The target is a ribosomal protein L7Ae/L30e/S12e/Gadd45 domain-containing protein from the Terrabacteria group.

Target sequence: MTNELNNFLHLLKRSGHYRFGADYLRESNARKIALVLTSDDLSEYTKTKVNNFTLAHNIAQFDVPANIMSMLYPGKTIKVLVVTNHQSAQKIANLMKEGN

Starting nanobody, numbered sequentially along the chain: DVQLVESGGGLVQPGGSLRLSCAASGFTVIDNQMGWFRQAPGKEREFIGGIQSGSDKAYYAVSVKGRFTISRDNSKNTLYLQMNSLRPEDTAVYYCAALIYDPSRNYRYEIYWGQGTLVTVSS

Backbone model:
């Protein structure tokens, strides 16, 4: 799971089918959002806001280890990754459910 | 085939406690994103808190943080809401919700709701 997830997230990064940050989680963007990944060290305040949004809009949300998130964009702190492509979201969801 | 059944609602005095149960069938509570909502008469449905797929860590709206606790019992396939230090403004119908993946369609999640259970906090 960790290696496969990490590899796929780097491919996603190159494809451009993502957005950073909880600020993208707005009503006007909801139809564009396929899945949300949260770093497991995300603040409780932000995690609660994200969870409220994802449940209200039928969007899947998964935690990933903070080290995986930090390696995607060296030199930046990424705690929320918004996936905007449904096929990419399906691959991520399948990887997360396999339980590596 | 998916069903959520809330129970445990009732009349309780201010400052009291109550535990709500959400018995699930047709899916497993550990594998699915779930949450609790409430709706008071004449108001919009309010998010109380949620718990993510594969996690025991729950998150809460500011209005209930420190008083309410969400937990799972995977052996009974049940989600719980423990409510402490209840106030008259907590009076509402409480709903359990689950986000369920439809494997027969390309990347589709659907939210399912229970019927609700009434909690009344009054002298």
């Amino acid at each position: 799971m960790t290696n496969e997830l990490n590899n796929f997230l780097h491919l996603l990064k190159r494809s451009g089918h993502y957005r950073f940050g909880a600020d993208y989680l707005r009503e006007s963007n909801a139809r564009k959002i396929a899945l949300v990944l949260t770093s497991d060290d995300l603040s409780e305040y932000t995690k609660t806001k994200v969870n409220n949004f994802t449940l209200a809009h039928n969007i899947a949300q998964f935690d990933v280890p903070a080290n995986i998130m930090s390696m995607l964009y060296p030199g930046k702190t990424i705690k929320v990754l918004v996936v905007t492509n449904h096929q990419s979201a399906q691959k991520i969801a399948n990887l997360m459910k396999e339980g590596n | 085939d998916v069903q959520l059944v809330e129970s445990g609602g009732g009349l309780v005095q201010p400052g009291g406690s109550l535990r709500l149960s959400c018995a699930a069938s047709g899916f497993t509570v550990i594998d699915n994103q779930m949450g609790w909502f409430r709706q008071a008469p004449g108001k919009e449905r309010e998010f109380i808190g949620g718990i993510q797929s594969g996690s025991d860590k729950a998150y809460y709206a500011v209005s209930v943080k420190g008083r309410f606790t969400i937990s799972r019992d995977n052996s009974k396939n049940t989600l719980y809401l423990q409510m402490n230090s209840l106030r008259p403004e907590d009076t509402a119908v409480y709903y359990c919700a689950a986000l369920i993946y439809d494997p027969s369609r390309n990347y589709r999640y659907e939210i399912y709701w229970g019927q609700g259970t009434l909690v009344t906090v009054s002298s």

All structures and outcomes here are computed predictions, and none has been checked at the bench.

## Candidate 1: Tyr107Gly

Give the binder Tyr107Gly and it is predicted to bind worse than the start, our initial working design. The CDR3 tyrosine rests against target His86 and Gln90, while the glycine variant cannot be placed reliably. Losing the ring and loosening the loop could both contribute.

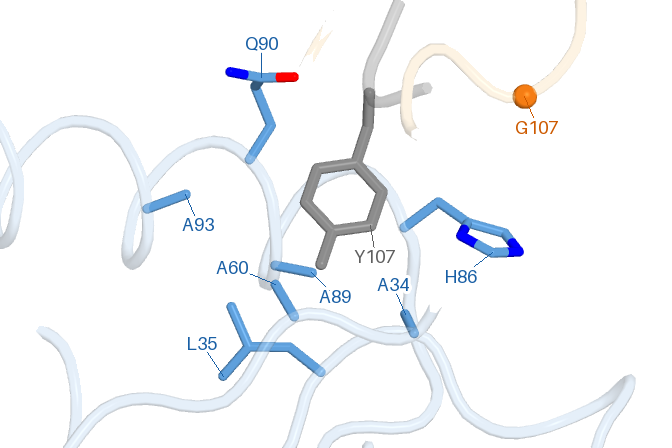
Tyr107Gly overlaid on the earlier pose near target His86 and Gln90, with the old side chain gray, the new residue orange and target residues blue. Only one of the repeated predictions is pictured each time, with dashes for its possible hydrogen bonds; the description keeps to bonds found in a majority of the models.

## Candidate 2: Leu99Ile

The sequence containing Leu99Ile is modelled as binding more loosely. In CDR3, Leu99 sits against target Asn58 and Ile59. Isoleucine is just as large but branches closer to the backbone, so shape may matter here, though there is no dependable pose to confirm it.

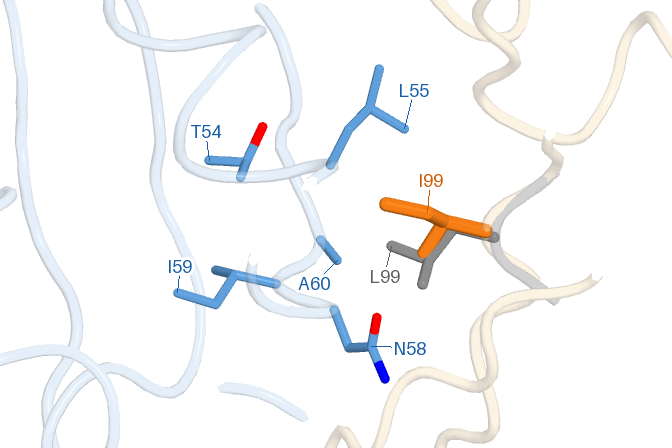
Leu99Ile overlaid on the earlier pose, beside target Leu55, Asn58 and Ile59.

## Candidate 3: Leu99Tyr/Tyr101Asn

The Leu99Tyr/Tyr101Asn variant's predicted affinity sinks below the working design's. A bulky ring replaces the leucine, and a short amide replaces the tyrosine that touches and hydrogen-bonds to target Gln90. The resulting pose is uncertain, and either mutation could be responsible.

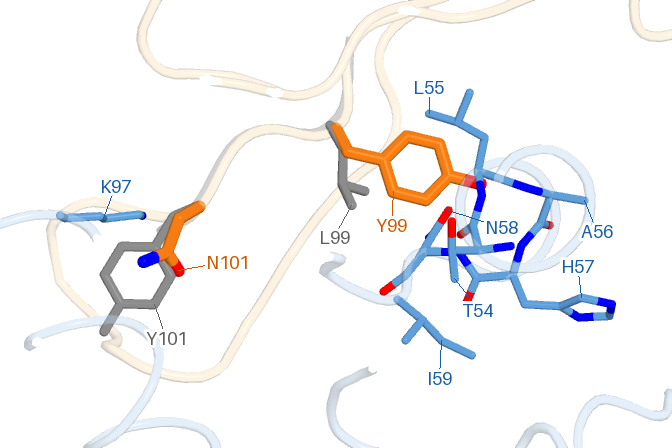
Leu99Tyr/Tyr101Asn overlaid on the earlier pose, with target Leu55, Asn58, Ile59 and Lys97.

## Candidate 4: Gln52Leu

Next is Gln52Leu, which greatly helps computed binding and enters the working design. The CDR2 glutamine lies against target Gln61; leucine keeps that contact and also reaches Asp63 on the same strand. Both target residues are polar, but their side-chain carbons plausibly offer a good seat for a nonpolar group.

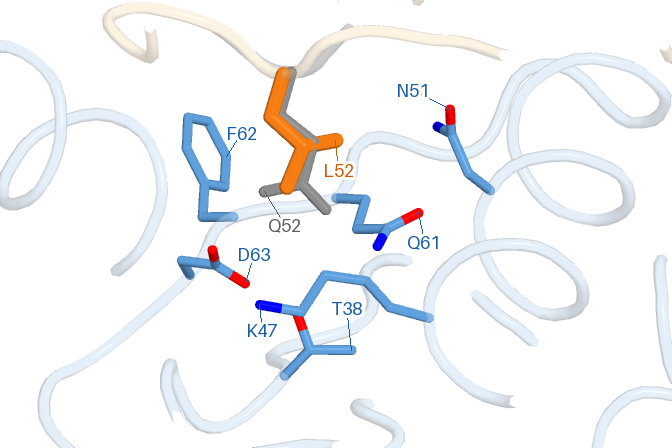
Gln52Leu with target Gln61, Phe62 and Asp63.

## Candidate 5: Gly54Tyr

With Gly54Tyr added, the binder is expected to bind better, so this mutation is kept too. The CDR2 glycine has no consistent partner, whereas tyrosine meets target Phe62, Met96, Lys97 and Asn100. The gain probably comes from covering this partly hydrophobic patch with an aromatic ring. Binder Gln33 also settles against target Gln61.

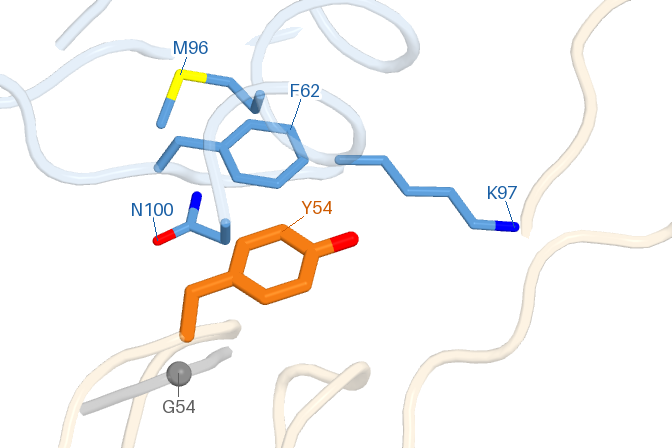
Gly54Tyr with target Phe62, Met96, Lys97 and Asn100.

## Candidate 6: Gln33Leu/Tyr59Asn

The sequence carrying Gln33Leu/Tyr59Asn is predicted to bind far more loosely. In CDR1, Gln33 hydrogen-bonds to target Thr54 and the Gln61 backbone while touching Leu55. In CDR2, Tyr59 lies along target Glu44, Lys47 and Thr48, with hydrogen bonds to Lys47 and Asp63. Neither replacement holds a stable contact. Leucine lacks the amide and asparagine lacks the ring, but their costs cannot be separated.

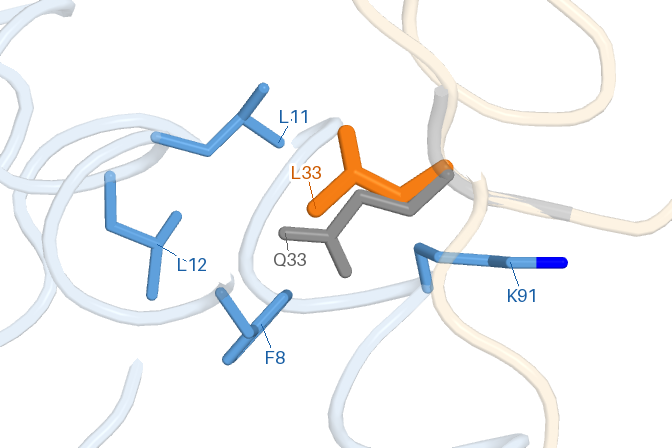
Gln33Leu with the old binder overlaid on the new pose, near target Phe8, Leu11, Leu12 and Lys91.

## Candidate 7: Gln33Asn/Tyr101Pro

Computed affinity for Gln33Asn/Tyr101Pro falls far below that of the working design. Asparagine keeps the bond to the target's Gln61 backbone but loses Thr54 and Leu55, presumably because it is a carbon shorter. Proline gives up target Gln90 and may reshape CDR3: binder Tyr107 leaves target Ala34, and binder Arg108 picks up target His86.

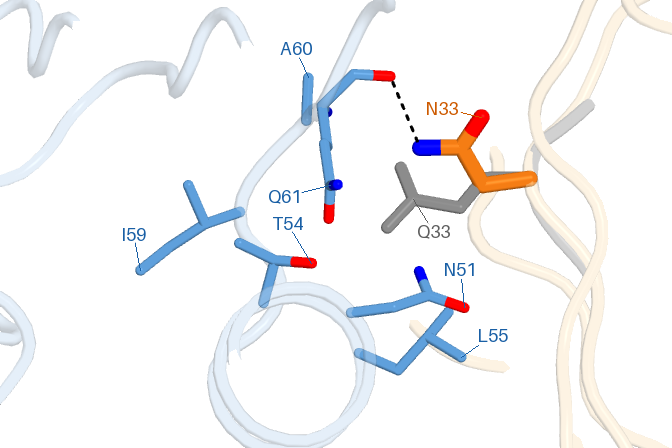
Gln33Asn with target Thr54, Leu55 and Gln61.

## Candidate 8: Tyr101Trp

Tyr101Trp neither clearly helps nor hurts predicted binding, so the tyrosine stays. Tryptophan spreads from target Gln90 to Ala93 and Asn94 along the helix, but drops the hydrogen bond to Gln90. The extra surface may roughly pay for the missing bond.

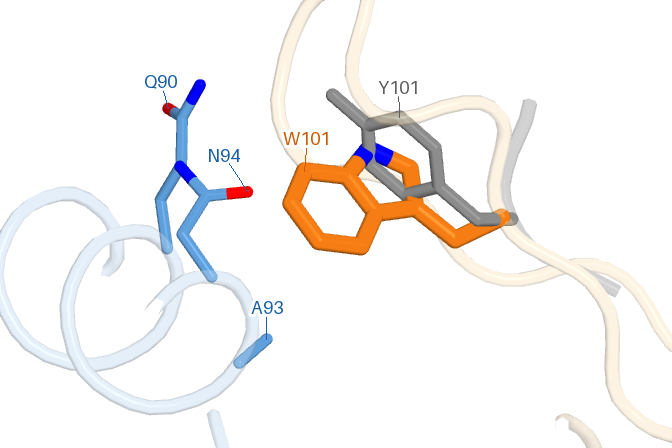
Tyr101Trp with target Gln90, Ala93 and Asn94.

## Candidate 9: Ser53Pro/Tyr107Arg

Given Ser53Pro/Tyr107Arg, the binder is expected to bind about as before, and the pair is not kept. Proline touches target Phe62, as serine does. Tyr107 by now contacts target Ala34, His86, Ala89 and Gln90 and bonds to the Ala34 backbone, while arginine finds no lasting partner. The contacts do not explain why that loss goes unpunished, although proline might compensate.

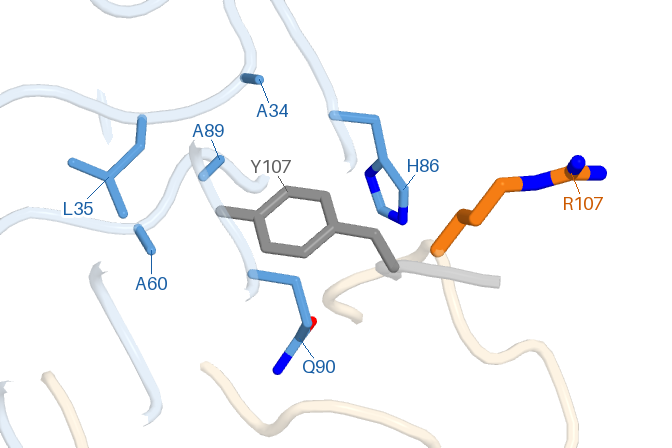
Tyr107Arg with target Ala34, His86, Ala89 and Gln90.

## Candidate 10: Gln33Leu/Ser53Thr

The Gln33Leu/Ser53Thr sequence is modelled as binding much more loosely, and it yields no trustworthy pose. Leucine cannot make Gln33's side-chain hydrogen bonds, and threonine adds a methyl group near target Phe62. The lost amide is the likelier cause, but it is not tested alone.

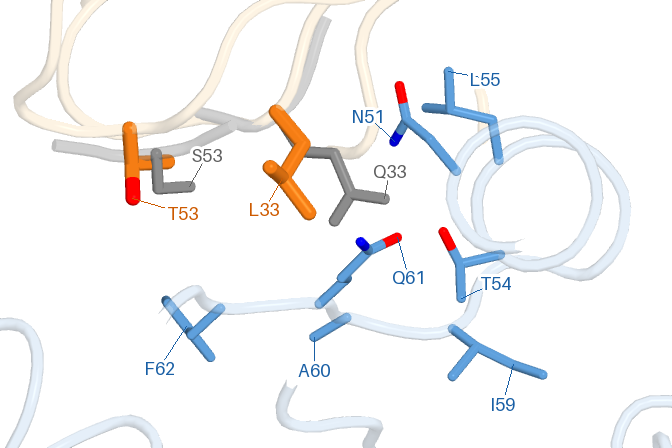
Gln33Leu/Ser53Thr overlaid on the earlier pose, with target Thr54, Gln61 and Phe62.

## Candidate 11: Gln33Asn/Lys57Arg

The Gln33Asn/Lys57Arg variant's predicted affinity drops far below the working design's. Asparagine again misses target Thr54 and Leu55. In CDR2, Lys57 only grazes target Asp40; arginine bonds to that residue's backbone but brings its positive charge near target Lys47, which may repel it. Binder Tyr54 also loses target Phe62 and Met96.

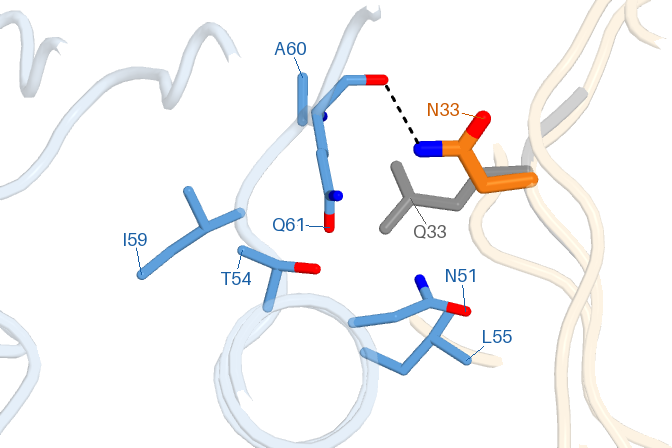
Gln33Asn with target Asn51, Thr54, Leu55 and Gln61.

## Candidate 12: Ser53Trp/Tyr109His

Next comes Ser53Trp/Tyr109His, which badly hurts computed binding. Where serine touches only target Phe62, tryptophan also covers Met96, Lys97 and Asn100. That is binder Tyr54's patch, and the tyrosine loses most of it, suggesting that the rings compete. In CDR3, histidine retains Tyr109's contact with target Ala60, though it may still share the blame.

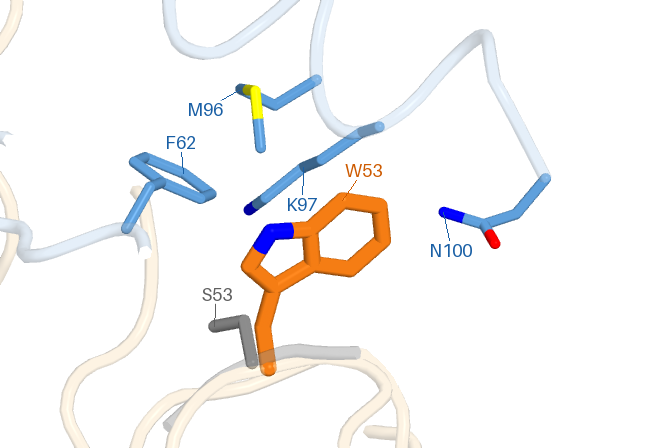
Ser53Trp with target Phe62, Met96, Lys97 and Asn100.

## Candidate 13: Ser53Pro/Tyr59His

If the binder receives Ser53Pro/Tyr59His, it is predicted to bind better, and both mutations join the working design. Proline preserves the contact with target Phe62 and may stiffen CDR2. Histidine stays against target Lys47 and Thr48, trading tyrosine's Glu44 contact and bonds to Lys47 and Asp63 for a hydrogen bond to Asn51.

Elsewhere, binder Asp31 gains a salt bridge to target Lys97, and binder Gln33 reaches target Ala60 and bonds to the Ile59 backbone. This suggests a better overall seating, which cannot be credited to either mutation alone.

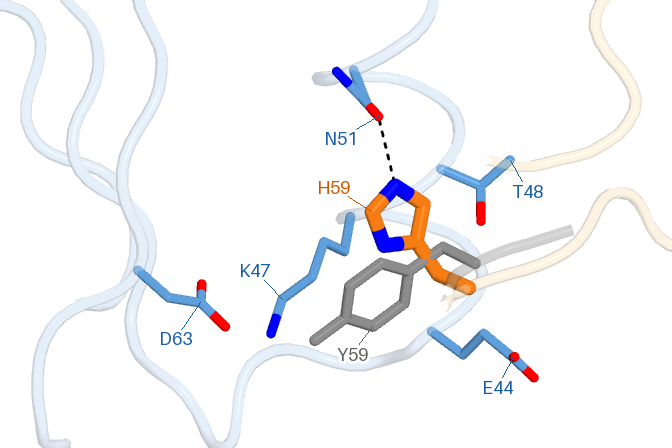
Tyr59His with target Lys47, Thr48 and Asn51.

## Candidate 14: Leu52Pro/Tyr107Arg

The sequence with Leu52Pro/Tyr107Arg is expected to bind far more loosely. Proline keeps leucine's contact with target Asp63 but loses Gln61, and arginine again gives up the tyrosine's site around target Ala34 and His86. Candidate 9 tolerates that arginine, so suspicion leans toward consecutive prolines straining CDR2, although the backgrounds differ.

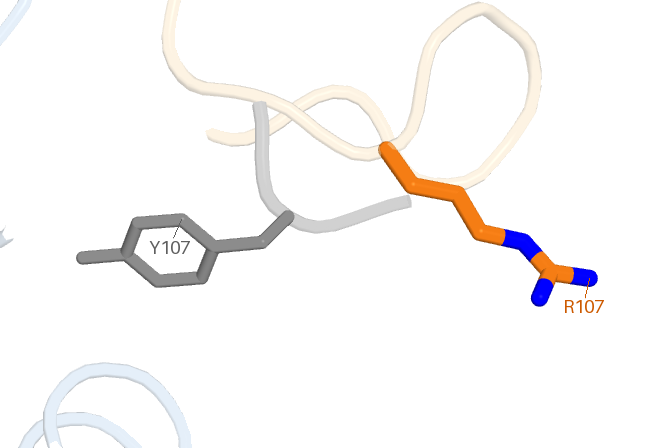
Tyr107Arg with the old binder overlaid on the new pose and no target residue within drawing range.

## Candidate 15: Glu110Asp/Ile111Leu

Modelled affinity for Glu110Asp/Ile111Leu stays roughly level, leaving the working design unchanged. Either acid at this end of CDR3 only brushes target Asn58. Leucine preserves isoleucine's nonpolar contact with target Leu55, and the loss of a backbone hydrogen bond to Asn58 brings no evident net cost.

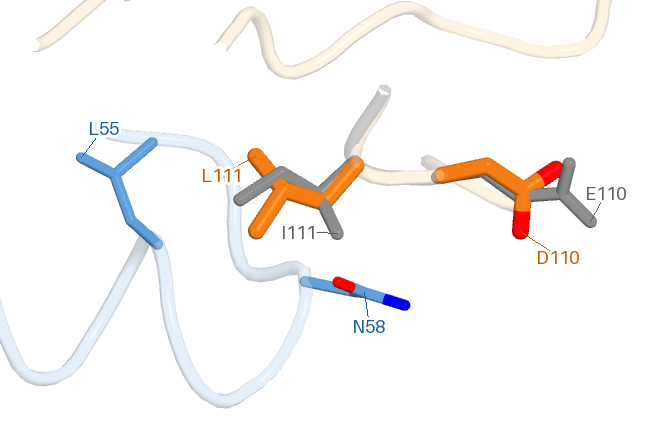
Glu110Asp/Ile111Leu with target Leu55 and Asn58.

## Candidate 16: Gly50Tyr

Gly50Tyr hurts predicted binding severely and is not kept. The CDR2 glycine scarcely reaches target Asn51, while tyrosine presses against Thr48 and Asn51 and bonds to the Lys47 backbone. However, binder Gln33 loses target Thr54, Leu55 and the Ile59 backbone. The ring seems to act as a wedge, gaining contacts at the expense of more useful ones.

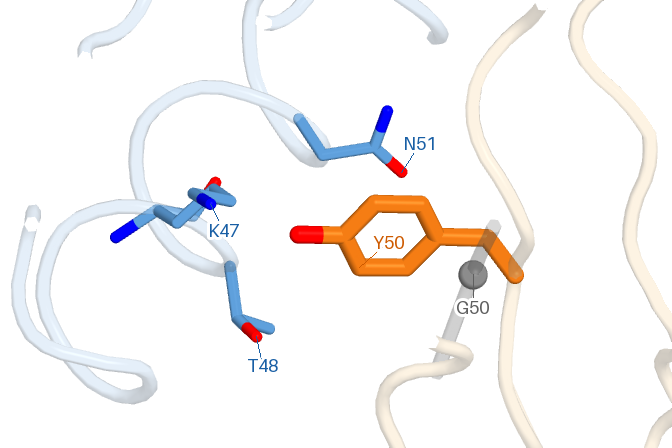
Gly50Tyr with target Lys47, Thr48 and Asn51.

## The design and the target's preferences

The best design is candidate 13, which carries Gln52Leu/Ser53Pro/Gly54Tyr/Tyr59His and is predicted to bind far better than the start, with a confidently modelled interface.

Final sequence: DVQLVESGGGLVQPGGSLRLSCAASGFTVIDNQMGWFRQAPGKEREFIGGILPYSDKAHYAVSVKGRFTISRDNSKNTLYLQMNSLRPEDTAVYYCAALIYDPSRNYRYEIYWGQGTLVTVSS

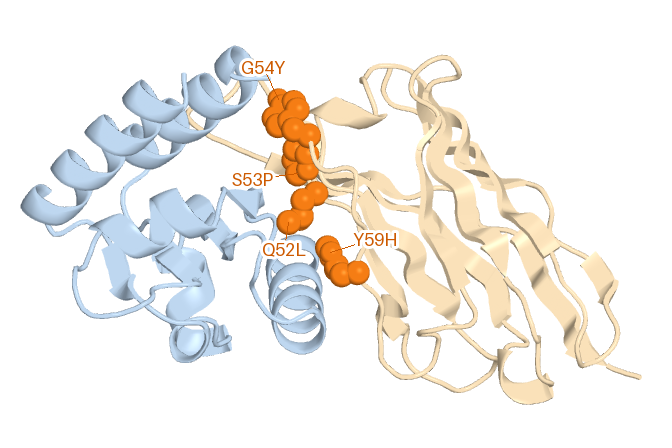
The final complex, with the target pale blue, the binder pale orange and side chains that differ from the start as orange spheres.

In the binder's CDR2, the predictions favor leucine at 52 against the target's Gln61 to Asp63 strand, and an aromatic ring at 54 over target Phe62 and Met96. Each is supported by a single mutation, while Pro53 and His59 are favored as a pair. Binder position 33 appears to need both glutamine's length and its amide to span target Thr54 and the Gln61 backbone. Every candidate replacing it fares far worse, though each carries a second mutation.

In CDR3, the predictions favor leucine at 99 beside target Asn58 and Ile59, tyrosine or tryptophan at 101 against target Gln90, and, less firmly, tyrosine at 107 near target His86. The framework also contributes, with Phe37 and Phe47 covering target Leu55 and binder Lys65 pairing with target Glu44, but these positions are never varied.

The things to avoid are bulk at binder position 50 and glycine at 107, and probably also proline at 52 or a large ring at 53 beside Tyr54. On this target, added bulk is favored where it reaches unused surface and leaves the contacts of binder Gln33 and Tyr54 intact.